Q: The target is Protein Smg homolog, from Gammaproteobacteria, with this sequence: MYTVEEYRKIDTAGQGFLMFLEQINVLDATTREMVIDRVMDLDAASISLEDLKWVVLMVLFNVPGKETAYAQMEDLIFDEVDGPLH
The starting binder is a nanobody with this sequence: QVQLVESGGGSVQAGGSLRLSCAASGSIRSIESVGWYRQAPGKQRELVAAIRNNGIAFYADFVKGRFTISRDNAKNTVYLQMNSLKPEDTAVYYCKAKIELRDDPGTYYSYWGQGTQVTVSS

Modelled complex:
Amino acid sequence: MYTVEEYRKIDTAGQGFLMFLEQINVLDATTREMVIDRVMDLDAASISLEDLKWVVLMVLFNVPGKETAYAQMEDLIFDEVDGPLH
Amino acid sequence: QVQLVESGGGSVQAGGSLRLSCAASGSIRSIESVGWYRQAPGKQRELVAAIRNNGIAFYADFVKGRFTISRDNAKNTVYLQMNSLKPEDTAVYYCKAKIELRDDPGTYYSYWGQGTQVTVSS
């Protein structure tokens, strides 16, 4: 359950994204709470969905045993396409 | 065509400092984010730091305040200031950027640089 301050900083799109990541087992309850804590430590009034993706990536990188989740999250950030194929 | 070029690598003794640059060139509309990665021989690539277009920076825990990432939007360049370097920081450092092209607004593409070697001797 999010506090009022957490709801203010993580908008509806961000909250839905965290829920989605938990549904697909990229996050679990422990790592979700780590993400929220890291967001609240940022010096910003609110964060965008793209900011949140980087926070998730950094949290997963630093947790032993989350290498698969980290790789999945990195793919989501960078879309696997390295420049245009034109 | 977009190109990322890293520079500023080299050899330094432990405790020293280096400043890496990642310069982007080409038909660039905006740079959404830049990440610095490193890879030592026989090890997996690891994220070091990242900075977004809004200036918010993210750091791996092993950095522990020793590195600072910054960007100069006028020059399309991102910097990694590395202080208090340790031998375990020895690696090839790569930048990866998420870039919006002038002729394809609203779509972002990922580009890698070729890397710059950092060697820290004890």
All structures and binding effects discussed here are computed estimates, and only experiments could confirm them. Numbering runs sequentially along each chain. The first variant pairs F58L, in CDR2, with Y109D, in CDR3. Predict the outcome for complex formation with the target.

A: Complex formation is predicted to be favoured, so both mutations enter the running best. Binder F58 packs on target D51, W54, V55 and M58; L58 keeps all but D51. Y109 gives up its packing on target G83 and P84, and D109 has no steady contact. Nearby, binder I56 gains contact with target L42 and D51. One inference is that a smaller greasy side chain suits this patch, but the two mutations can't be separated here.

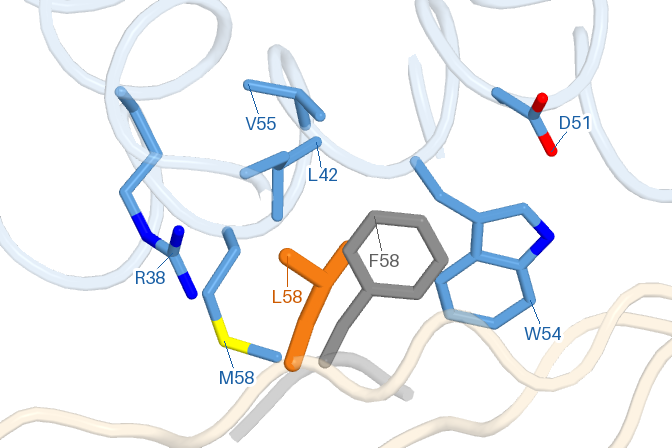
F58L in close-up, with the old side chain in gray, the new one in orange, and target residues including W54, V55 and M58 in blue. The close-ups each come from a single predicted structure, whose polar contacts are dashed; the discussion ignores those that don't recur across predictions.

Q: Next, A57Y in CDR2 with Y108V in CDR3. Rate the pair as positive, negative or null for affinity.

A: Strongly negative, by prediction, and the running best stays as it was. Beforehand, A57 has no steady contact with the target and Y108 only grazes target E80. The variant yields no trustworthy pose, so the contacts can't explain the large drop or say which mutation matters more.

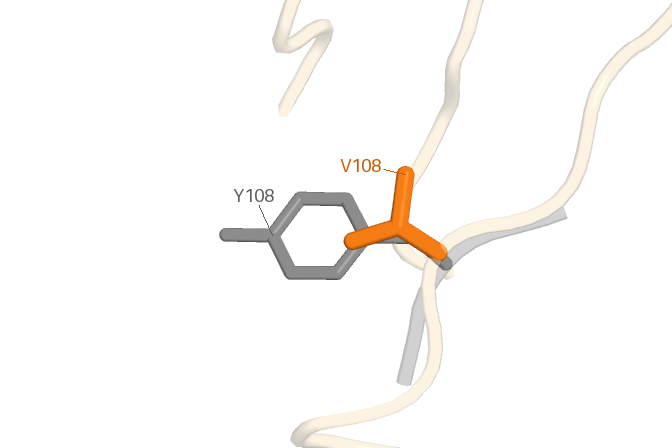
Y108V, with the variant laid onto the earlier design's pose and no target residue close enough to be drawn.

Q: Y59 sits at the end of CDR2. Hypothetically, would Y59W make this binder worse at binding the target, or better?

A: Worse, according to the prediction, though not drastically; Y59 stays. The tyrosine lightly touches target M58 and N62. W59 touches the same two and adds only a faint contact with target R38, while binder L47 loses its packing on target F61. The likely reason is that the bulkier ring finds little extra surface to use.

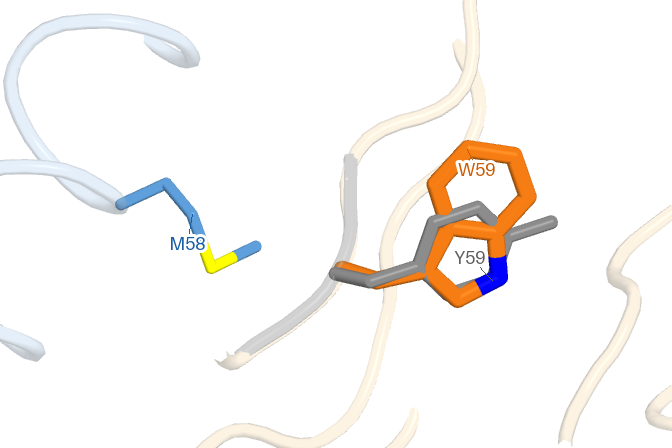
Y59W in close-up beside target M58.

Q: Now A50V, in CDR2, with D103G, in CDR3. Tighter or looser binding?

A: Tighter, as modelled, and both mutations are carried forward. A50 packs on target W54, and so does V50. Residue 103 has no steady target contact as aspartate or as glycine. Elsewhere, binder Y37 loses its H-bond to target E74, and K98 its packing on target F78. Valine may offer W54 more greasy surface than alanine, but D103G could equally contribute.

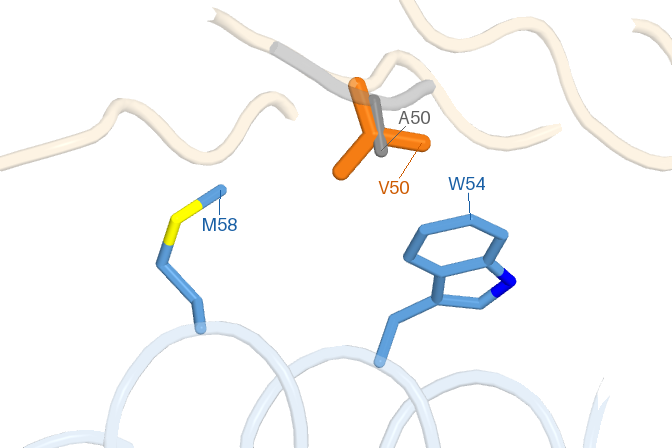
A50V in close-up, with target W54 and M58.

Q: For the variant with N54Y and L58I, both in CDR2, indicate the direction of any change in binding to the target.

A: Sharply downward in the prediction, so neither is kept. N54 makes an H-bond to target D51, and L58 packs on target W54, V55 and M58. No reliable pose emerges for the variant, so what replaces those contacts is unknown. Losing the small, polar asparagine is a plausible cause, but this pair alone can't show it.

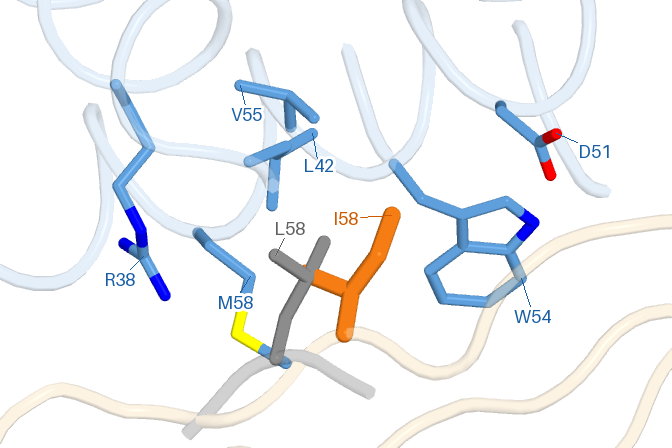
L58I in close-up, with target residues including L42, W54, V55 and M58.

Q: R52K and N54K come together, again in CDR2. Predict the outcome for complex formation.

A: Complex formation is predicted to be strongly disfavoured, and the running best is unchanged. R52 forms a salt bridge with target D51 and packs on target E50, D51 and W54, while N54 makes an H-bond to D51. The variant has no dependable pose. Both lysines are positively charged, as R52 is, so charge alone evidently doesn't preserve whatever this pair provides.

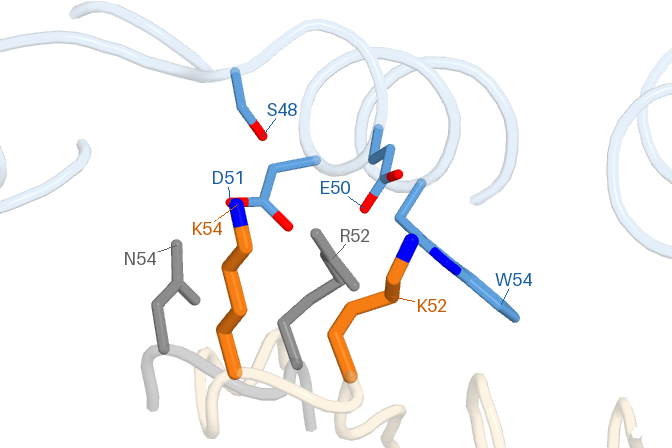
R52K and N54K in close-up, with target S48, E50, D51 and W54.

Q: Rate S33G, in CDR1, together with L58Y, in CDR2: positive, negative or null for affinity?

A: Negative, and by a wide margin in the prediction; S33 and L58 remain. S33 packs on target W54, which G33 only grazes. Y58 still packs on W54, V55 and M58 and even adds target L42. More contacts at 58 therefore don't mean better predicted binding. The lost W54 contact at 33 may contribute, but the two effects are mixed.

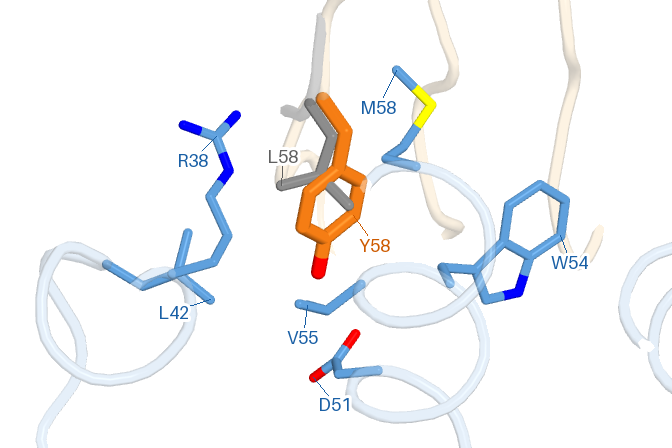
L58Y in close-up, with target residues including L42, W54, V55 and M58.

Q: Hypothetically, would L58N alone make the binder worse or better?

A: Much worse, the prediction says, and L58 stays. The leucine packs on target W54, V55 and M58; with asparagine, no pose can be relied on. A polar amide is probably a poor match for a largely greasy patch.

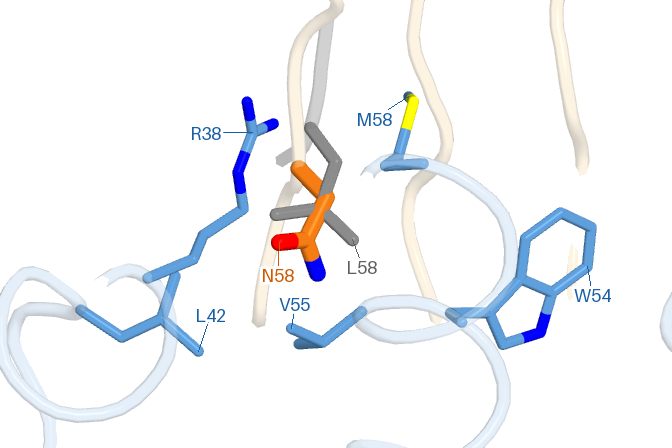
L58N in close-up, with target R38, L42, W54, V55 and M58.

Q: K98Y changes the middle of CDR3. Tighter or looser binding after it?

A: Tighter, as computed, so Y98 joins the running best. K98 forms salt bridges with target E50 and E80 and an H-bond to the backbone of target I77. Y98 gives these up, packs on target W54, E74 and F78, and makes an H-bond to E74. The binder also shifts, and binder E32 gains an H-bond to W54 and packing on F78. An aromatic ring plausibly suits W54 and F78 better than a lysine does.

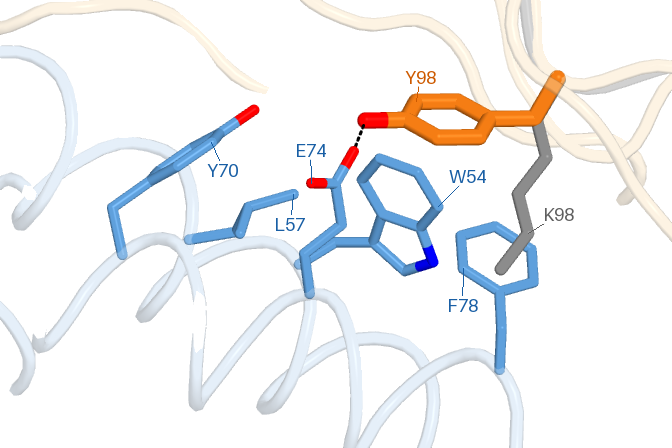
K98Y, with the old binder laid onto the new pose and target W54, L57, Y70, E74 and F78 shown.

Q: Take I56L, in CDR2, with Y98P, in CDR3. Which way does binding to the target move, if at all?

A: Far downward, by prediction, and neither mutation is kept. L56 keeps the packing on target D51 and adds L42. P98 still packs on target F78 but loses W54, E74 and the H-bond to E74. The pose shifts, and E32 loses its contacts with W54 and F78. The missing aromatic ring is the likelier problem, though I56L isn't cleared.

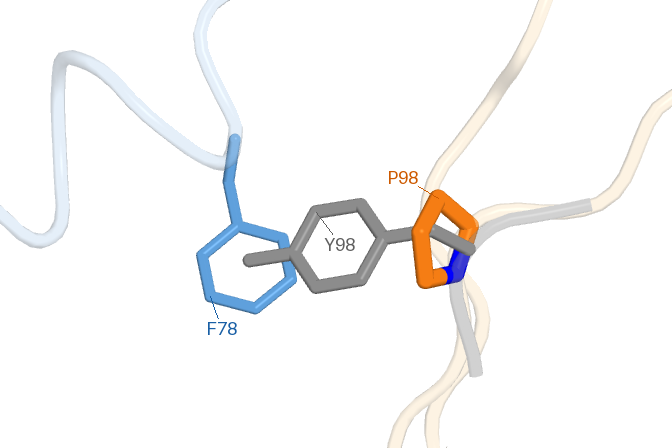
Y98P, with the old binder laid onto the new pose and target F78 shown.

Q: E32A, in CDR1, is paired with Y59H, in CDR2. Predict the effect on complex formation.

A: Complex formation is expected to be heavily disfavoured; the running best stands. E32 makes an H-bond to target W54 and packs on W54 and F78. Y59 makes an H-bond to target R38 through its own backbone. No pose for the variant can be trusted. Alanine can't supply E32's side-chain polarity, a possible reason, but the mutations aren't separated.

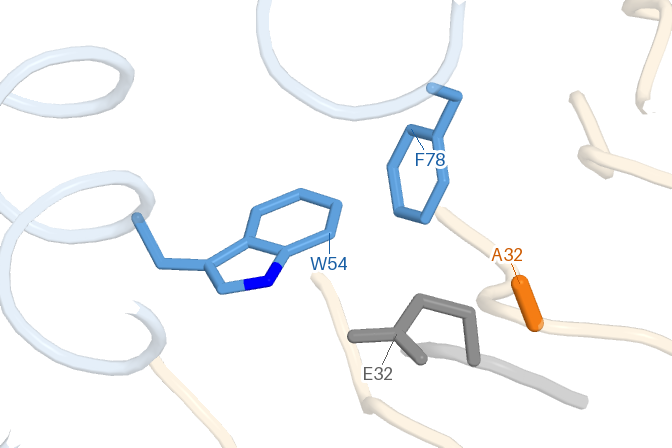
E32A in close-up, with target W54 and F78.

Q: Rate L58Y, alone this time and with Y98 in place, as positive, negative or null for affinity.

A: Very negative, most likely, and L58 is kept. L58 packs on target L42, W54, V55 and M58. Y58 loses W54 but gains H-bonds to D51's side chain and backbone. Binder Y59 loses its backbone H-bond to target R38. The added H-bonds evidently don't compensate in the prediction, perhaps because a bulkier, polar side chain fits this greasy patch poorly.

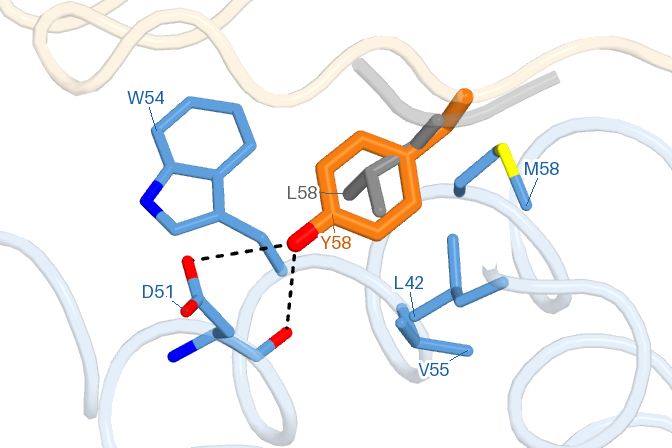
L58Y in close-up, with target L42, D51, W54, V55 and M58.

Q: Y59W returns in the new background. Hypothetically, worse or better?

A: Worse, again by a moderate predicted step, and Y59 stays. The tyrosine's backbone H-bond to target R38 gives way to light touches on R38, L42 and M58. Binder D61 also comes close to target D41, a like-charge pairing. As before, the larger ring seems to gain too little.

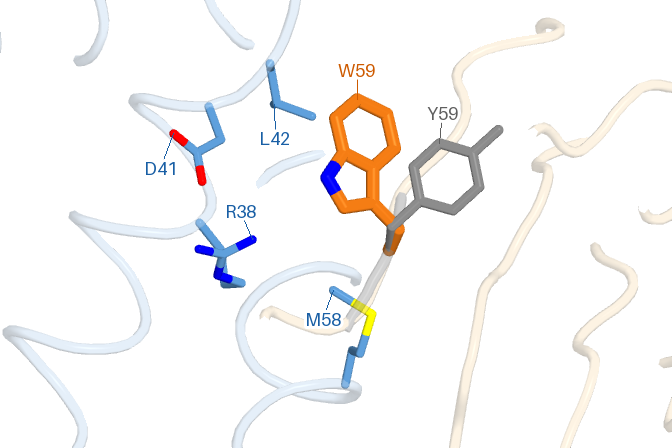
Y59W in close-up, with target R38, D41, L42 and M58.

Q: S33V, in CDR1, comes with Y98M, in CDR3. Tighter or looser?

A: Much looser, in the model's estimate; both are dropped. V33 still packs on target W54, as S33 does. M98 keeps packing on target F78 but loses W54, E74 and the H-bond to E74. The pose shifts, and E32's contacts with W54 and F78 go too. Methionine is greasy but has neither an aromatic ring nor a hydroxyl, which may be why it falls short, though S33V may share the blame.

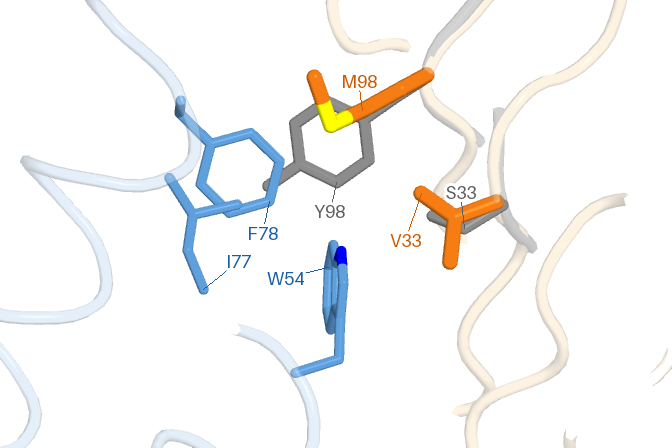
Y98M and S33V, with the old binder laid onto the new pose and target W54, I77 and F78 shown.

Q: For R52L with Y59R, both in CDR2, what is the direction of any change?

A: Downward, by a plain predicted margin, so R52 and Y59 remain. L52 still packs on target D51 and W54 but loses E50 and the salt bridge with D51. R59 keeps the backbone H-bond to target R38. Losing the positive charge opposite D51 is a reasonable explanation, though Y59R also places an arginine near R38.

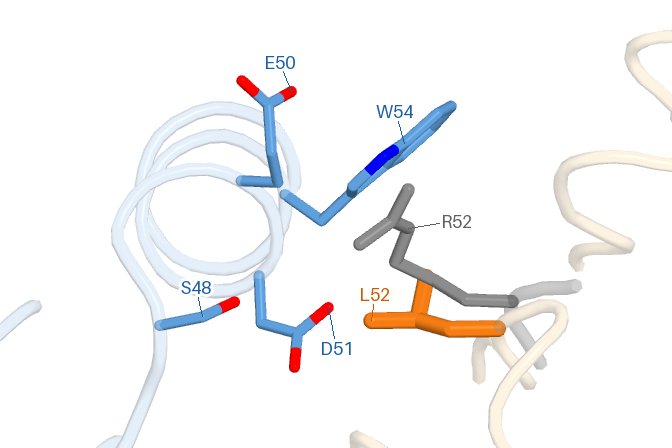
R52L in close-up, with target S48, E50, D51 and W54.

Q: Predict the outcome of S33R, in CDR1, with N54S, in CDR2.

A: Complex formation is predicted to be strongly disfavoured, and nothing is carried forward. S33 packs on target W54, and N54 makes an H-bond to target D51. The variant gives no usable pose. Arginine is far larger than serine, so crowding at 33 is possible, but N54S can't be ruled out.

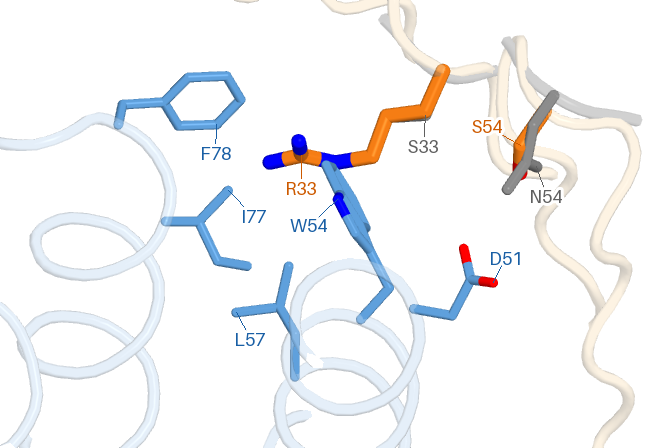
S33R and N54S, with the variant laid onto the earlier design's pose and target residues including D51, W54 and F78 shown.

Q: Rate L58I, now on its own, for affinity.

A: Positive, most likely, and I58 replaces L58 in the running best. Both side chains pack on target L42, W54, V55 and M58, while binder R52 loses its packing on D51. The contacts don't explain the gain. Since L58I is predicted to help here, N54Y becomes the stronger suspect in the earlier pair, allowing for the different background.

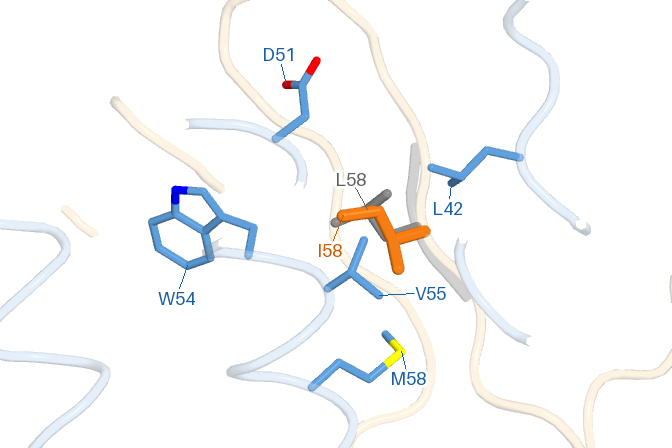
L58I in close-up, with target L42, D51, W54, V55 and M58.

Q: S33G, in CDR1, with V50A, in CDR2: would this make the binder worse or better?

A: Far worse, the prediction says, and the running best holds. G33 only grazes target W54, where S33 packs. A50 packs on target W54 and M58, which V50 merely touches, so contacts at 50 don't account for the drop. E32 also loses its H-bond to W54 and its packing there. Weaker contact with W54 from CDR1 may matter, but the pair isn't separated.

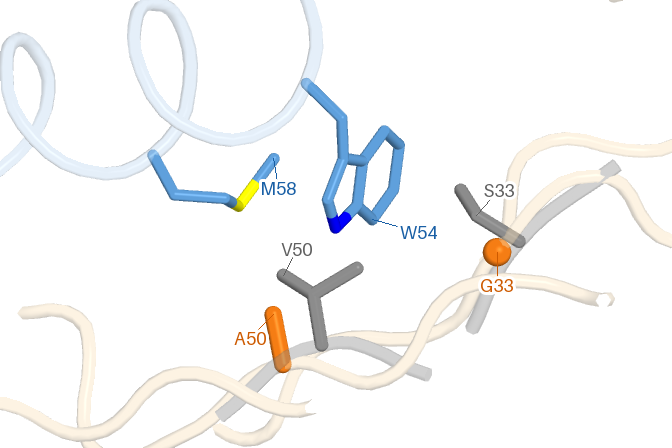
V50A and S33G in close-up, with target W54 and M58.

Q: Which design is the best overall?

A: The running best after L58I, which carries A50V, F58I, K98Y, D103G and Y109D relative to the start. It is predicted to bind far better than the starting nanobody, and its pose is modelled with confidence.
Final sequence: QVQLVESGGGSVQAGGSLRLSCAASGSIRSIESVGWYRQAPGKQRELVAVIRNNGIAIYADFVKGRFTISRDNAKNTVYLQMNSLKPEDTAVYYCKAYIELRGDPGTYDSYWGQGTQVTVSS

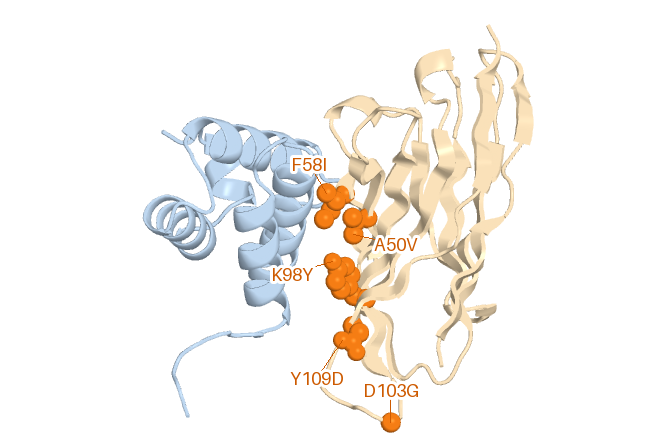
The whole final complex, with the target in pale blue, the binder in pale orange, and the side chains that differ from the start as orange spheres.

Q: What does this target want from a binder?

A: The predictions favour a compact, greasy side chain at binder position 58, against target L42, W54, V55 and M58. Isoleucine is preferred to leucine there, and tyrosine and asparagine are best avoided. At 98, they favour tyrosine, which packs on target W54, E74 and F78 and makes H-bonds to Y70 and E74. Proline and methionine fare badly, though each was tried alongside another mutation.

Around target D51, keeping R52 for its salt bridge and N54 for its H-bond looks wise; every replacement fared worse, but always in a pair. Y59 is worth keeping, since tryptophan alone is predicted to be worse in two backgrounds. S33 and E32, both against W54, also look worth keeping, on paired evidence only. Valine at 50 is favoured more tentatively, and the separate effects of D103G and Y109D remain unknown. Above all, extra contacts or H-bonds don't guarantee a better prediction, as L58Y shows.